# Editing a minibinder against a lipocalin-like protein

The target is a lipocalin-like domain-containing protein from Flavobacteriaceae.

Target sequence: MKYTLLILLLTFTSLNTFGQDSDRTYLRHDHNYSTTYSYGITEITIHSDSTFTWKSWNVNNKKEWKTYKEYEPEISNGKITRNGEYYILTEYRNGNKTDFNWTVKFNDKRLNFYYPNKNEKLKISAKYKRI

Starting binder sequence: SKEELKKLLEKALKASEEKKDGKVNQKAILKQLIDLQDFYENYDEDEDKDVKKQLEKIIKALDFMLGGNVIPAAIDKKAKDIAKMVEKLLKKLN

Here is the predicted structure of the unmutated complex.
Amino acid sequence: MKYTLLILLLTFTSLNTFGQDSDRTYLRHDHNYSTTYSYGITEITIHSDSTFTWKSWNVNNKKEWKTYKEYEPEISNGKITRNGEYYILTEYRNGNKTDFNWTVKFNDKRLNFYYPNKNEKLKISAKYKRI
Amino acid sequence: SKEELKKLLEKALKASEEKKDGKVNQKAILKQLIDLQDFYENYDEDEDKDVKKQLEKIIKALDFMLGGNVIPAAIDKKAKDIAKMVEKLLKKLN
Repeated sequence: MKYTLLILLLTFTSLNTFGQDSDRTYLRHDHNYSTTYSYGITEITIHSDSTFTWKSWNVNNKKEWKTYKEYEPEISNGKITRNGEYYILTEYRNGNKTDFNWTVKFNDKRLNFYYPNKNEKLKISAKYKRI
Repeated sequence: SKEELKKLLEKALKASEEKKDGKVNQKAILKQLIDLQDFYENYDEDEDKDVKKQLEKIIKALDFMLGGNVIPAAIDKKAKDIAKMVEKLLKKLN
């Protein structure tokens, strides 16, 4: 009885944190090294229906980064599934799943990307901050 | 070694040009990022500083693309740009 109520509360709290009626948006910005340098800004929004919207902007330099919302982003969308302690962001394009996916963890403050090292142990990569 | 770096860069170039269903193969490129990162961590500071800088830029570009900064819609274009960076370093090593 005691553990049954605790389990229900933990399950309910987890469900309410993920997939509820409020969107959560996470931001990252960093140098975009290519043939031509730019400064990249990306937003990931986790929606209550277990989908995501991923937006990208590029500006000329770091000093101008805060102006990014004056421009139109490139946009990708997809679905979120759980894989153990991680979530998988899988791209959908025109209603069809693509081969692009990413492993993440997120909470009320941060969303972090992970990819495997040579020993197949997941290492943290891009870190996003909730805005 | 110079020969080991050339082999790694040739594999990275091949991976960046590989297509799966007309799109960049994310898993193939990720493998090359991991191998290049491992090589870079063991790169002797007595080696050519310009080569080390160019390799670092390539690794940063790959990490930016695969590590969660480049959205799927932009991956193909980014991969082409990185391939040009790899070709430039290969020319320097030859």

All structures and binding outcomes here are computed predictions, and none has been measured in an experiment.

## Variant 1: Q37E

Binder Gln37, in helix 2, hydrogen-bonds to target Tyr115. What is the expected effect of Q37E on binding?

Result: It is expected to enhance binding, and this variant becomes the running best. Glu37 keeps the hydrogen bond and adds a salt bridge to target Lys123. Gaining a complementary charge without changing size probably explains the advantage over glutamine.

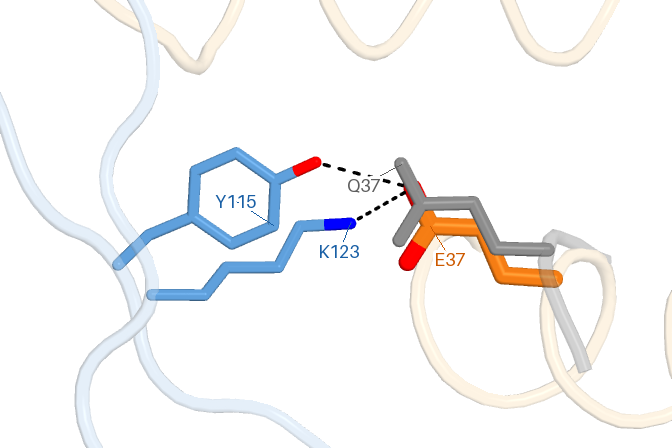
Q37E beside target Tyr115 and Lys123, with the old side chain gray, the new one orange and target residues blue. In every panel, a dashed line is a polar contact in that particular model; the discussion ignores those that don't recur across predictions.

## Variant 2: K23Y/G67F/N69R

In the binder's loops, Lys23 lies by target Arg93 and Phe100, Gly67 makes backbone hydrogen bonds to target Ser125 and Ala126, and Asn69 hydrogen-bonds to target Arg28. Would K23Y/G67F/N69R give a stronger or weaker predicted binder?

Result: Far weaker, so the edits are dropped. Tyr23 rests against target Arg93 and Thr98, Phe67 meets target Tyr115 but loses the Ala126 bond, and Arg69 puts positive charge beside Arg28. Loop crowding and repulsion are both plausible causes, but neither is isolated.

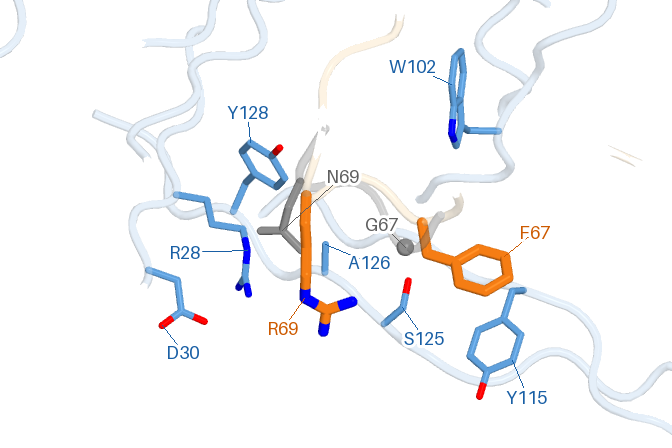
G67F and N69R with nearby target residues, including Arg28, Tyr115, Ser125 and Ala126.

## Variant 3: N69Q

Binder loop residue Asn69 hydrogen-bonds to target Arg28. Is the longer amide of N69Q bad news for predicted binding?

Result: No, it is neutral news, and the running best stays. Gln69 retains the bond and lies against target Arg28 and Ala126. The two amides appear to do much the same job.

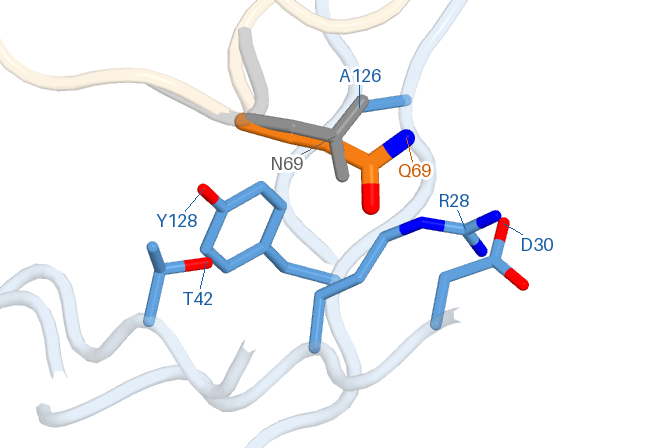
N69Q among target Arg28, Asp30, Thr42, Ala126 and Tyr128.

## Variant 4: K78Y

Binder Lys78, in helix 4, hydrogen-bonds to target Asn32 and the backbone of target Tyr33. Does K78Y make a better or a worse binder?

Result: Neither; predicted binding stays comparable, and the edit is not kept. Tyr78 bonds to and leans on Asn32. Binder Lys77 gains a salt bridge to target Glu74 while binder Phe64 loses some packing, so the changes may cancel.

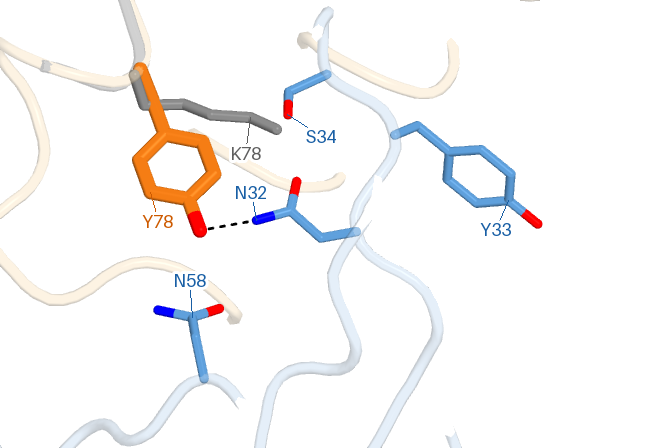
K78Y near target Asn32, Tyr33, Ser34 and Asn58.

## Variant 5: K84Y

Binder Lys84, in helix 4, rests against target Thr35. Does K84Y leave affinity intact?

Result: Yes, predicted affinity is intact, and the running best is unchanged. Tyr84 touches the same threonine and finds no new partner, which suggests that a ring has little to offer here.

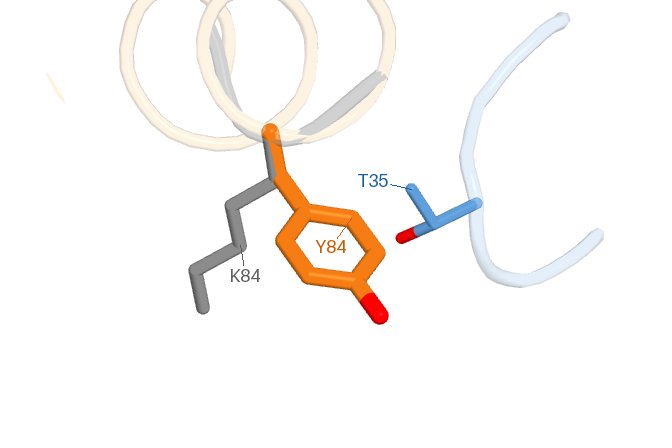
K84Y next to target Thr35.

## Variant 6: E37N

Binder Glu37 links helix 2 to target Tyr115 by a hydrogen bond and to target Lys123 by a salt bridge. Suppose E37N were present. Would the binder be poorer?

Result: Yes, it is predicted to be much poorer, and Glu37 stays. Asn37 has no lasting contact with the target. The shorter, neutral side chain probably cannot reach those partners and may also suit the helix less well, so lost contacts need not be the whole cause.

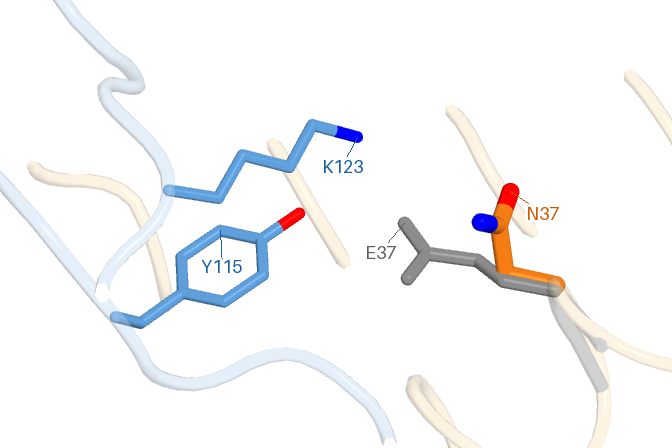
E37N with target Tyr115 and Lys123.

## Variant 7: K20Y/E37K/P72H

Binder loop residue Lys20 forms a salt bridge with target Asp99, and binder Glu37 engages target Tyr115 and Lys123. Binder Pro72, in helix 4, nestles among target Trp54, Ser76, Glu91, Phe100 and Trp102. What is K20Y/E37K/P72H expected to do?

Result: It is expected to diminish binding greatly and is discarded. Tyr20 still touches Asp99 and Lys37 still bonds to Tyr115, but their salt bridges are gone. His72 hydrogen-bonds to Glu91 and leaves the tryptophans. Lost charge pairing and lost aromatic packing could each contribute.

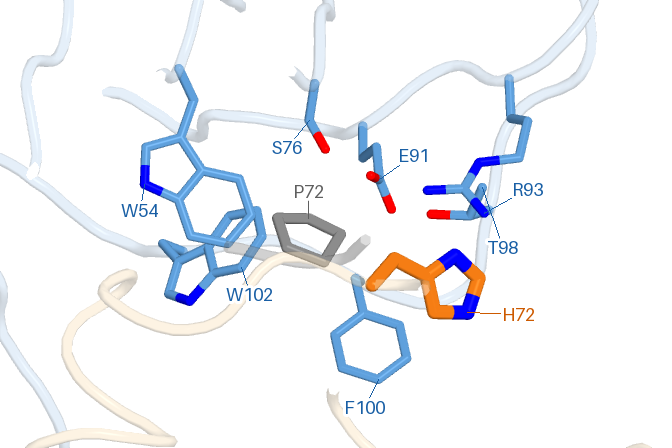
P72H with target residues including Trp54, Glu91, Phe100 and Trp102.

## Variant 8: L33F/G68W/A73R

Binder Leu33, in helix 2, touches target Tyr115. The backbones of binder Gly68, in a loop, and Ala73, in helix 4, hydrogen-bond to target Tyr128 and Ser76, respectively. With L33F/G68W/A73R, is the binder stronger or weaker?

Result: Much weaker in the prediction, so none is kept. Phe33 stays on Tyr115, Trp68 keeps its backbone bond and meets target Phe113 and Ala126, and Arg73 bonds instead to the backbone of target Ile75. Binder Asp63 and Gly67 lose hydrogen bonds, suggesting that added bulk shifts the fit, though no single edit can be blamed.

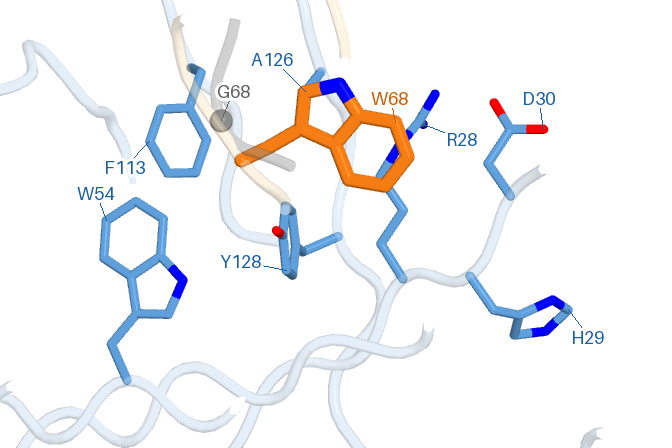
G68W with target residues including Phe113, Ala126 and Tyr128.

## Variant 9: I34M/E37I/P72H

In binder helix 2, Ile34 lies along target Pro116, Asn117 and Lys118, while Glu37 engages target Tyr115 and Lys123. Binder Pro72 sits against target Trp54, Phe100 and Trp102. Is I34M/E37I/P72H bad news for binding?

Result: Yes, predicted binding suffers badly, and the running best stands. Met34 only grazes Tyr115, Ile37 has no stable partner, and His72 again trades the tryptophans for a bond to target Glu91. Both variants containing P72H also replace Glu37, so the histidine's own effect remains uncertain.

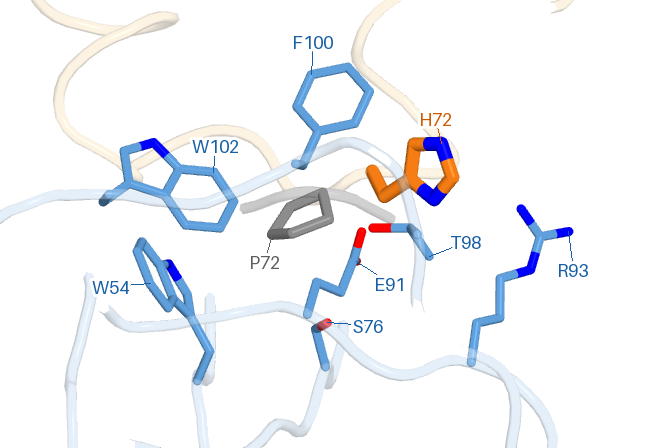
P72H near target residues including Trp54, Glu91, Thr98 and Trp102.

## Variant 10: L66M

Binder Leu66, in helix 3, hydrogen-bonds through its backbone to target Trp102. Does L66M turn this into a better or a worse binder?

Result: Neither; the prediction is comparable, and Leu66 remains. Met66 makes the same bond, which is probably why another hydrophobic side chain of similar size is tolerated.

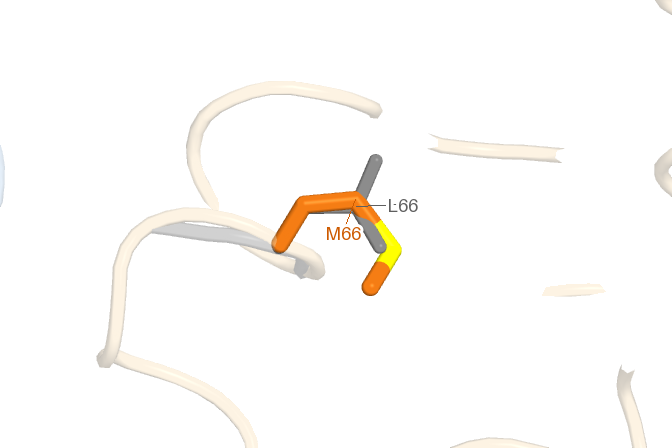
L66M, with no target residue close enough to be drawn.

## Variant 11: K23D/A61Q/N69Q

Binder loop residue Lys23 touches target Phe100 and lies near the similarly charged target Arg93. Binder Ala61, in helix 3, contacts target Tyr33, and binder Asn69 bonds to target Arg28. Does K23D/A61Q/N69Q leave affinity unchanged?

Result: No, predicted affinity actually increases, and these edits join Q37E in the running best. Asp23 forms a salt bridge with Arg93 while staying on Phe100, and Gln61 and Gln69 keep the old partners. Turning repulsion into attraction is a plausible explanation, and N69Q alone is neutral, but K23D is not separated from its companions.

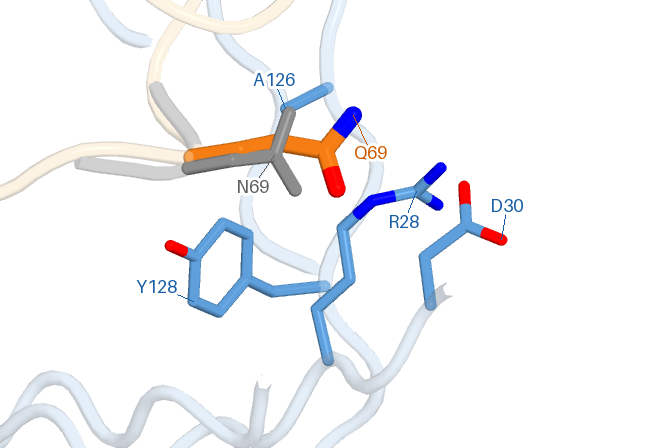
N69Q beside target Arg28, Asp30, Ala126 and Tyr128.

## Variant 12: D23A/Q26F/Q69W

Binder Asp23 pairs with target Arg93, and binder Gln69 bonds to target Arg28. Binder Gln26, in helix 2, touches target Phe100 and hydrogen-bonds to the backbone of target Asn101. Suppose D23A/Q26F/Q69W were present. Would binding be poorer?

Result: Yes, it is predicted to be poorer, so the edits are dropped. Ala23 lacks the salt bridge, Phe26 exchanges its hydrogen bond for contact with target Trp102, and Trp69 spreads over target Arg28, Ser125 and Ala126 with new hydrogen bonds. These gains may not repay the polar losses, though the edits cannot be judged separately.

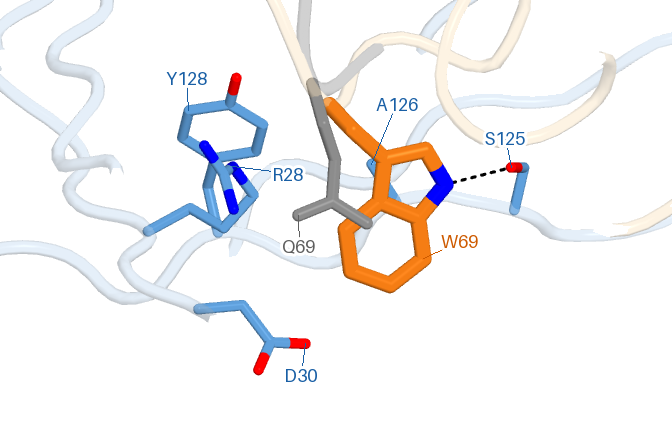
Q69W among target Arg28, Asp30, Ser125, Ala126 and Tyr128.

## Variant 13: V24I

Binder loop residue Val24 just brushes target Phe100. What effect is V24I expected to have on binding?

Result: Essentially none is expected, and the edit is not carried forward. Ile24 sits more fully against Phe100, but an extra methyl group seems too small an addition to matter.

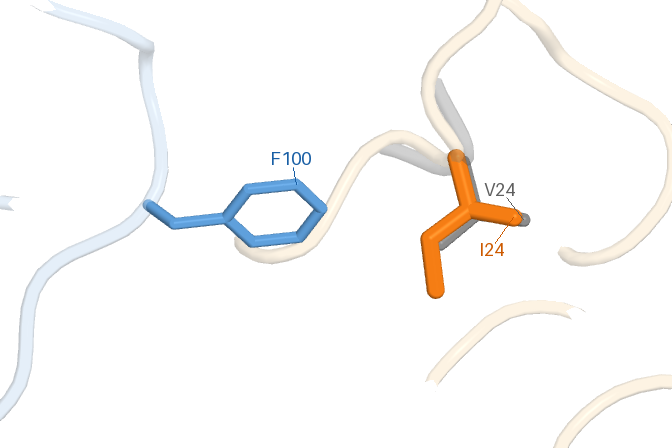
V24I beside target Phe100.

## Variant 14: L66A/Q69R/D81N

The backbone of binder Leu66 bonds to target Trp102, and binder Gln69 bonds to target Arg28. Binder Asp81, in helix 4, hydrogen-bonds to target Ser34 and Thr35. Would L66A/Q69R/D81N make the binder stronger or weaker?

Result: Weaker, as modelled, and the running best holds. Ala66 only skims target Trp102 and Tyr115, Arg69 brings like charge to Arg28, and Asn81 touches Thr35 without bonding. Lost hydrogen bonds and repulsion may both play a part.

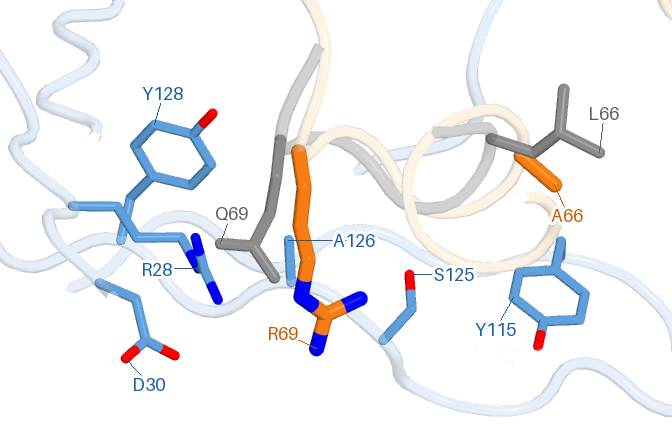
Q69R and L66A with target residues including Arg28, Tyr115 and Ala126.

## Variant 15: I75T

Binder Ile75, in helix 4, lies against target Phe100. Is I75T bad news for binding?

Result: Yes, predicted binding suffers, so Ile75 stays. Thr75 hardly reaches Phe100, and binder Asp63 loses its hydrogen bond to target Ser125. A smaller, more polar side chain is probably a poorer match for the aromatic ring.

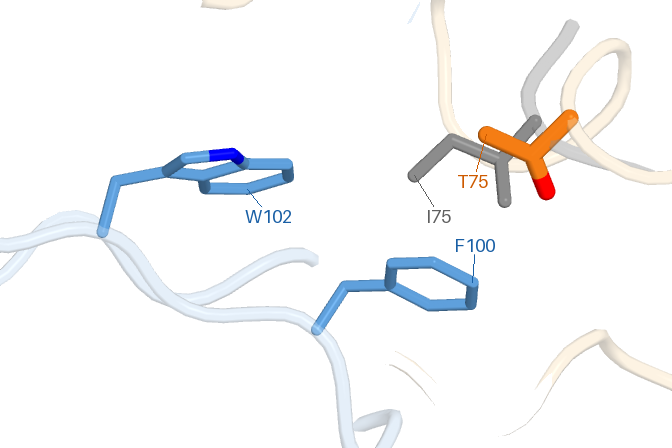
I75T near target Phe100 and Trp102.

## Variant 16: Q61Y

Binder Gln61, in helix 3, rests on target Tyr33. Does Q61Y give a better or a worse binder?

Result: A worse one by prediction, and it is discarded. Tyr61 covers target Asn32, Tyr33 and Ser34, but elsewhere binder Lys20 loses its salt bridge to target Asp99, and binder helix 2 loses some packing against target Asn117 and Lys118. Accommodating the ring may shift the binder at the expense of distant contacts.

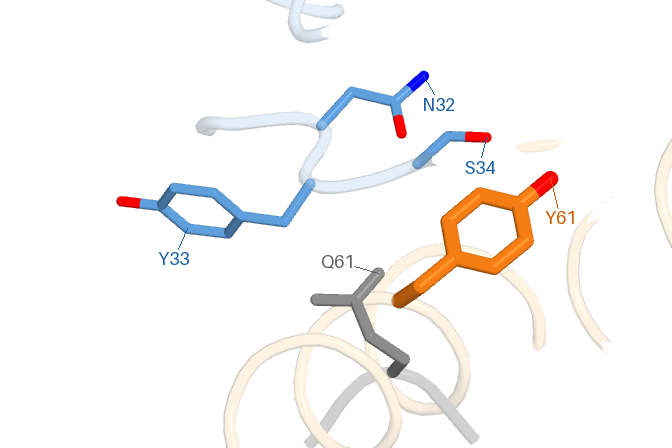
Q61Y alongside target Asn32, Tyr33 and Ser34.

## Variant 17: E37T

Binder Glu37 leans on and hydrogen-bonds to target Tyr115, and forms a salt bridge with target Lys123. Does E37T leave affinity intact?

Result: Yes, predicted affinity is about the same, and the running best keeps Glu37. Thr37 makes no persistent target contact, just like Asn37 in variant 6, so the contacts do not explain their different outcomes. The edits adopted since then may make the salt bridge more dispensable.

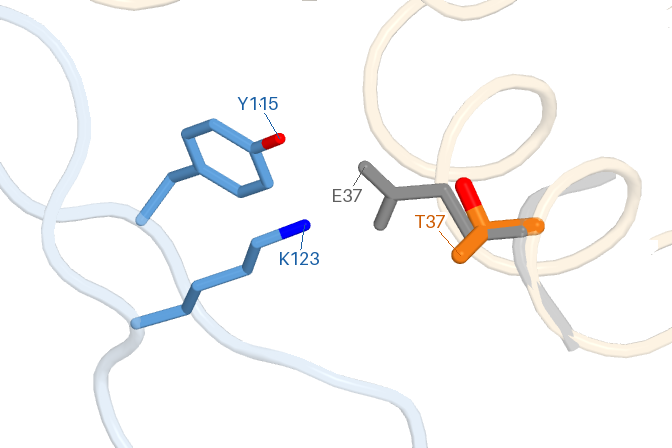
E37T with target Tyr115 and Lys123.

## Variant 18: G67D

Binder loop residue Gly67 hydrogen-bonds through its backbone to target Ser125 and Ala126. Suppose G67D were present. Would this be a poorer binder?

Result: Yes, a far poorer one is predicted, and Gly67 stays. Asp67 keeps those bonds and presses against target Tyr115, while binder Asp63 loses its bond to Ser125. Together with the variant containing G67F, this suggests that the loop needs glycine's small size or backbone freedom.

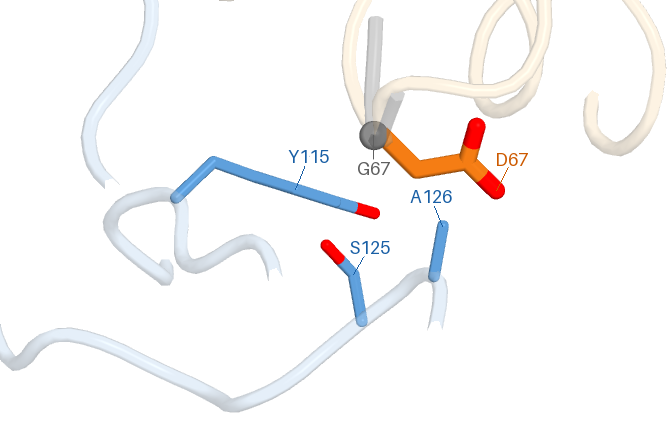
G67D beside target Tyr115, Ser125 and Ala126.

## Variant 19: F64Y/A73G/K84S

Binder Phe64, in helix 3, contacts target Asn32. In binder helix 4, the Ala73 backbone bonds to target Ser76, and Lys84 lightly touches target Thr35. What is the expected effect of F64Y/A73G/K84S?

Result: No appreciable effect is expected, and the edits are not adopted. Tyr64 stays on Asn32, Gly73 only brushes Ser76, and Ser84 has no regular partner. These positions appear to tolerate the changes, although opposing effects could be hidden.

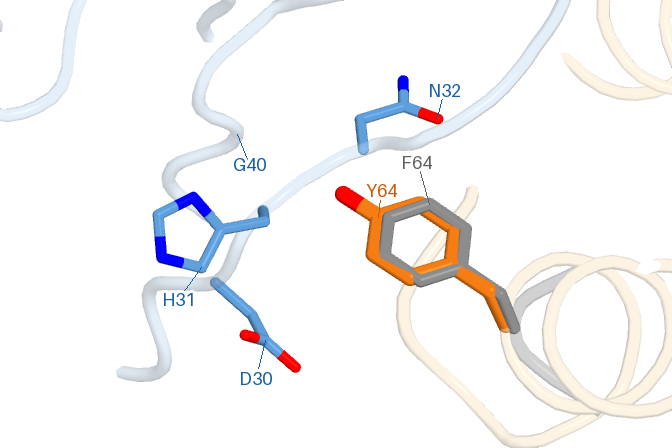
F64Y near target Asp30, His31, Asn32 and Gly40.

## The overall best design

Variant 11 is the overall best. It carries K23D/Q37E/A61Q/N69Q, is predicted to bind better than the start, and has a confidently modelled interface.

Final binder sequence: SKEELKKLLEKALKASEEKKDGDVNQKAILKQLIDLEDFYENYDEDEDKDVKKQLEKIIKQLDFMLGGQVIPAAIDKKAKDIAKMVEKLLKKLN

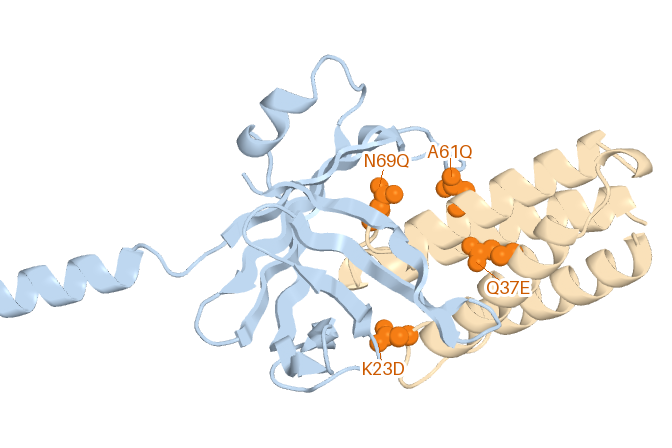
The whole final complex, with the target pale blue, the binder pale orange and side chains that differ from the start as orange spheres.

## What this target wants from a binder

The predictions favor hydrophobic side chains against target Trp54, Phe100 and Trp102, supplied by binder Ile71, Pro72 and Ile75. Of these, only position 75 is tested alone, and it prefers isoleucine to threonine. Binder Leu30, Leu33 and Ile34 cover the target stretch from Tyr115 to Lys118, while binder Gly67 and Gly68 lay their backbone along target Ser125, Ala126 and Tyr128. The case for glycine is clearest at position 67.

The favored design also places binder Asp23 opposite target Arg93, binder Glu37 opposite target Lys123, and a neutral amide at binder position 69 beside target Arg28. Glutamate improves on glutamine at position 37, although threonine is comparable in the final design.

In the binder, the predictions argue directly against G67D, E37N, I75T and Q61Y. Histidine at 72, aromatic rings at 67 or 68, and arginine at 69 are also suspect, but appear only in combinations. Extra contact alone is a poor guide: the edits tried at binder positions 24, 78 and 84 change little, and a larger side chain can gain packing locally while the interface loses it elsewhere.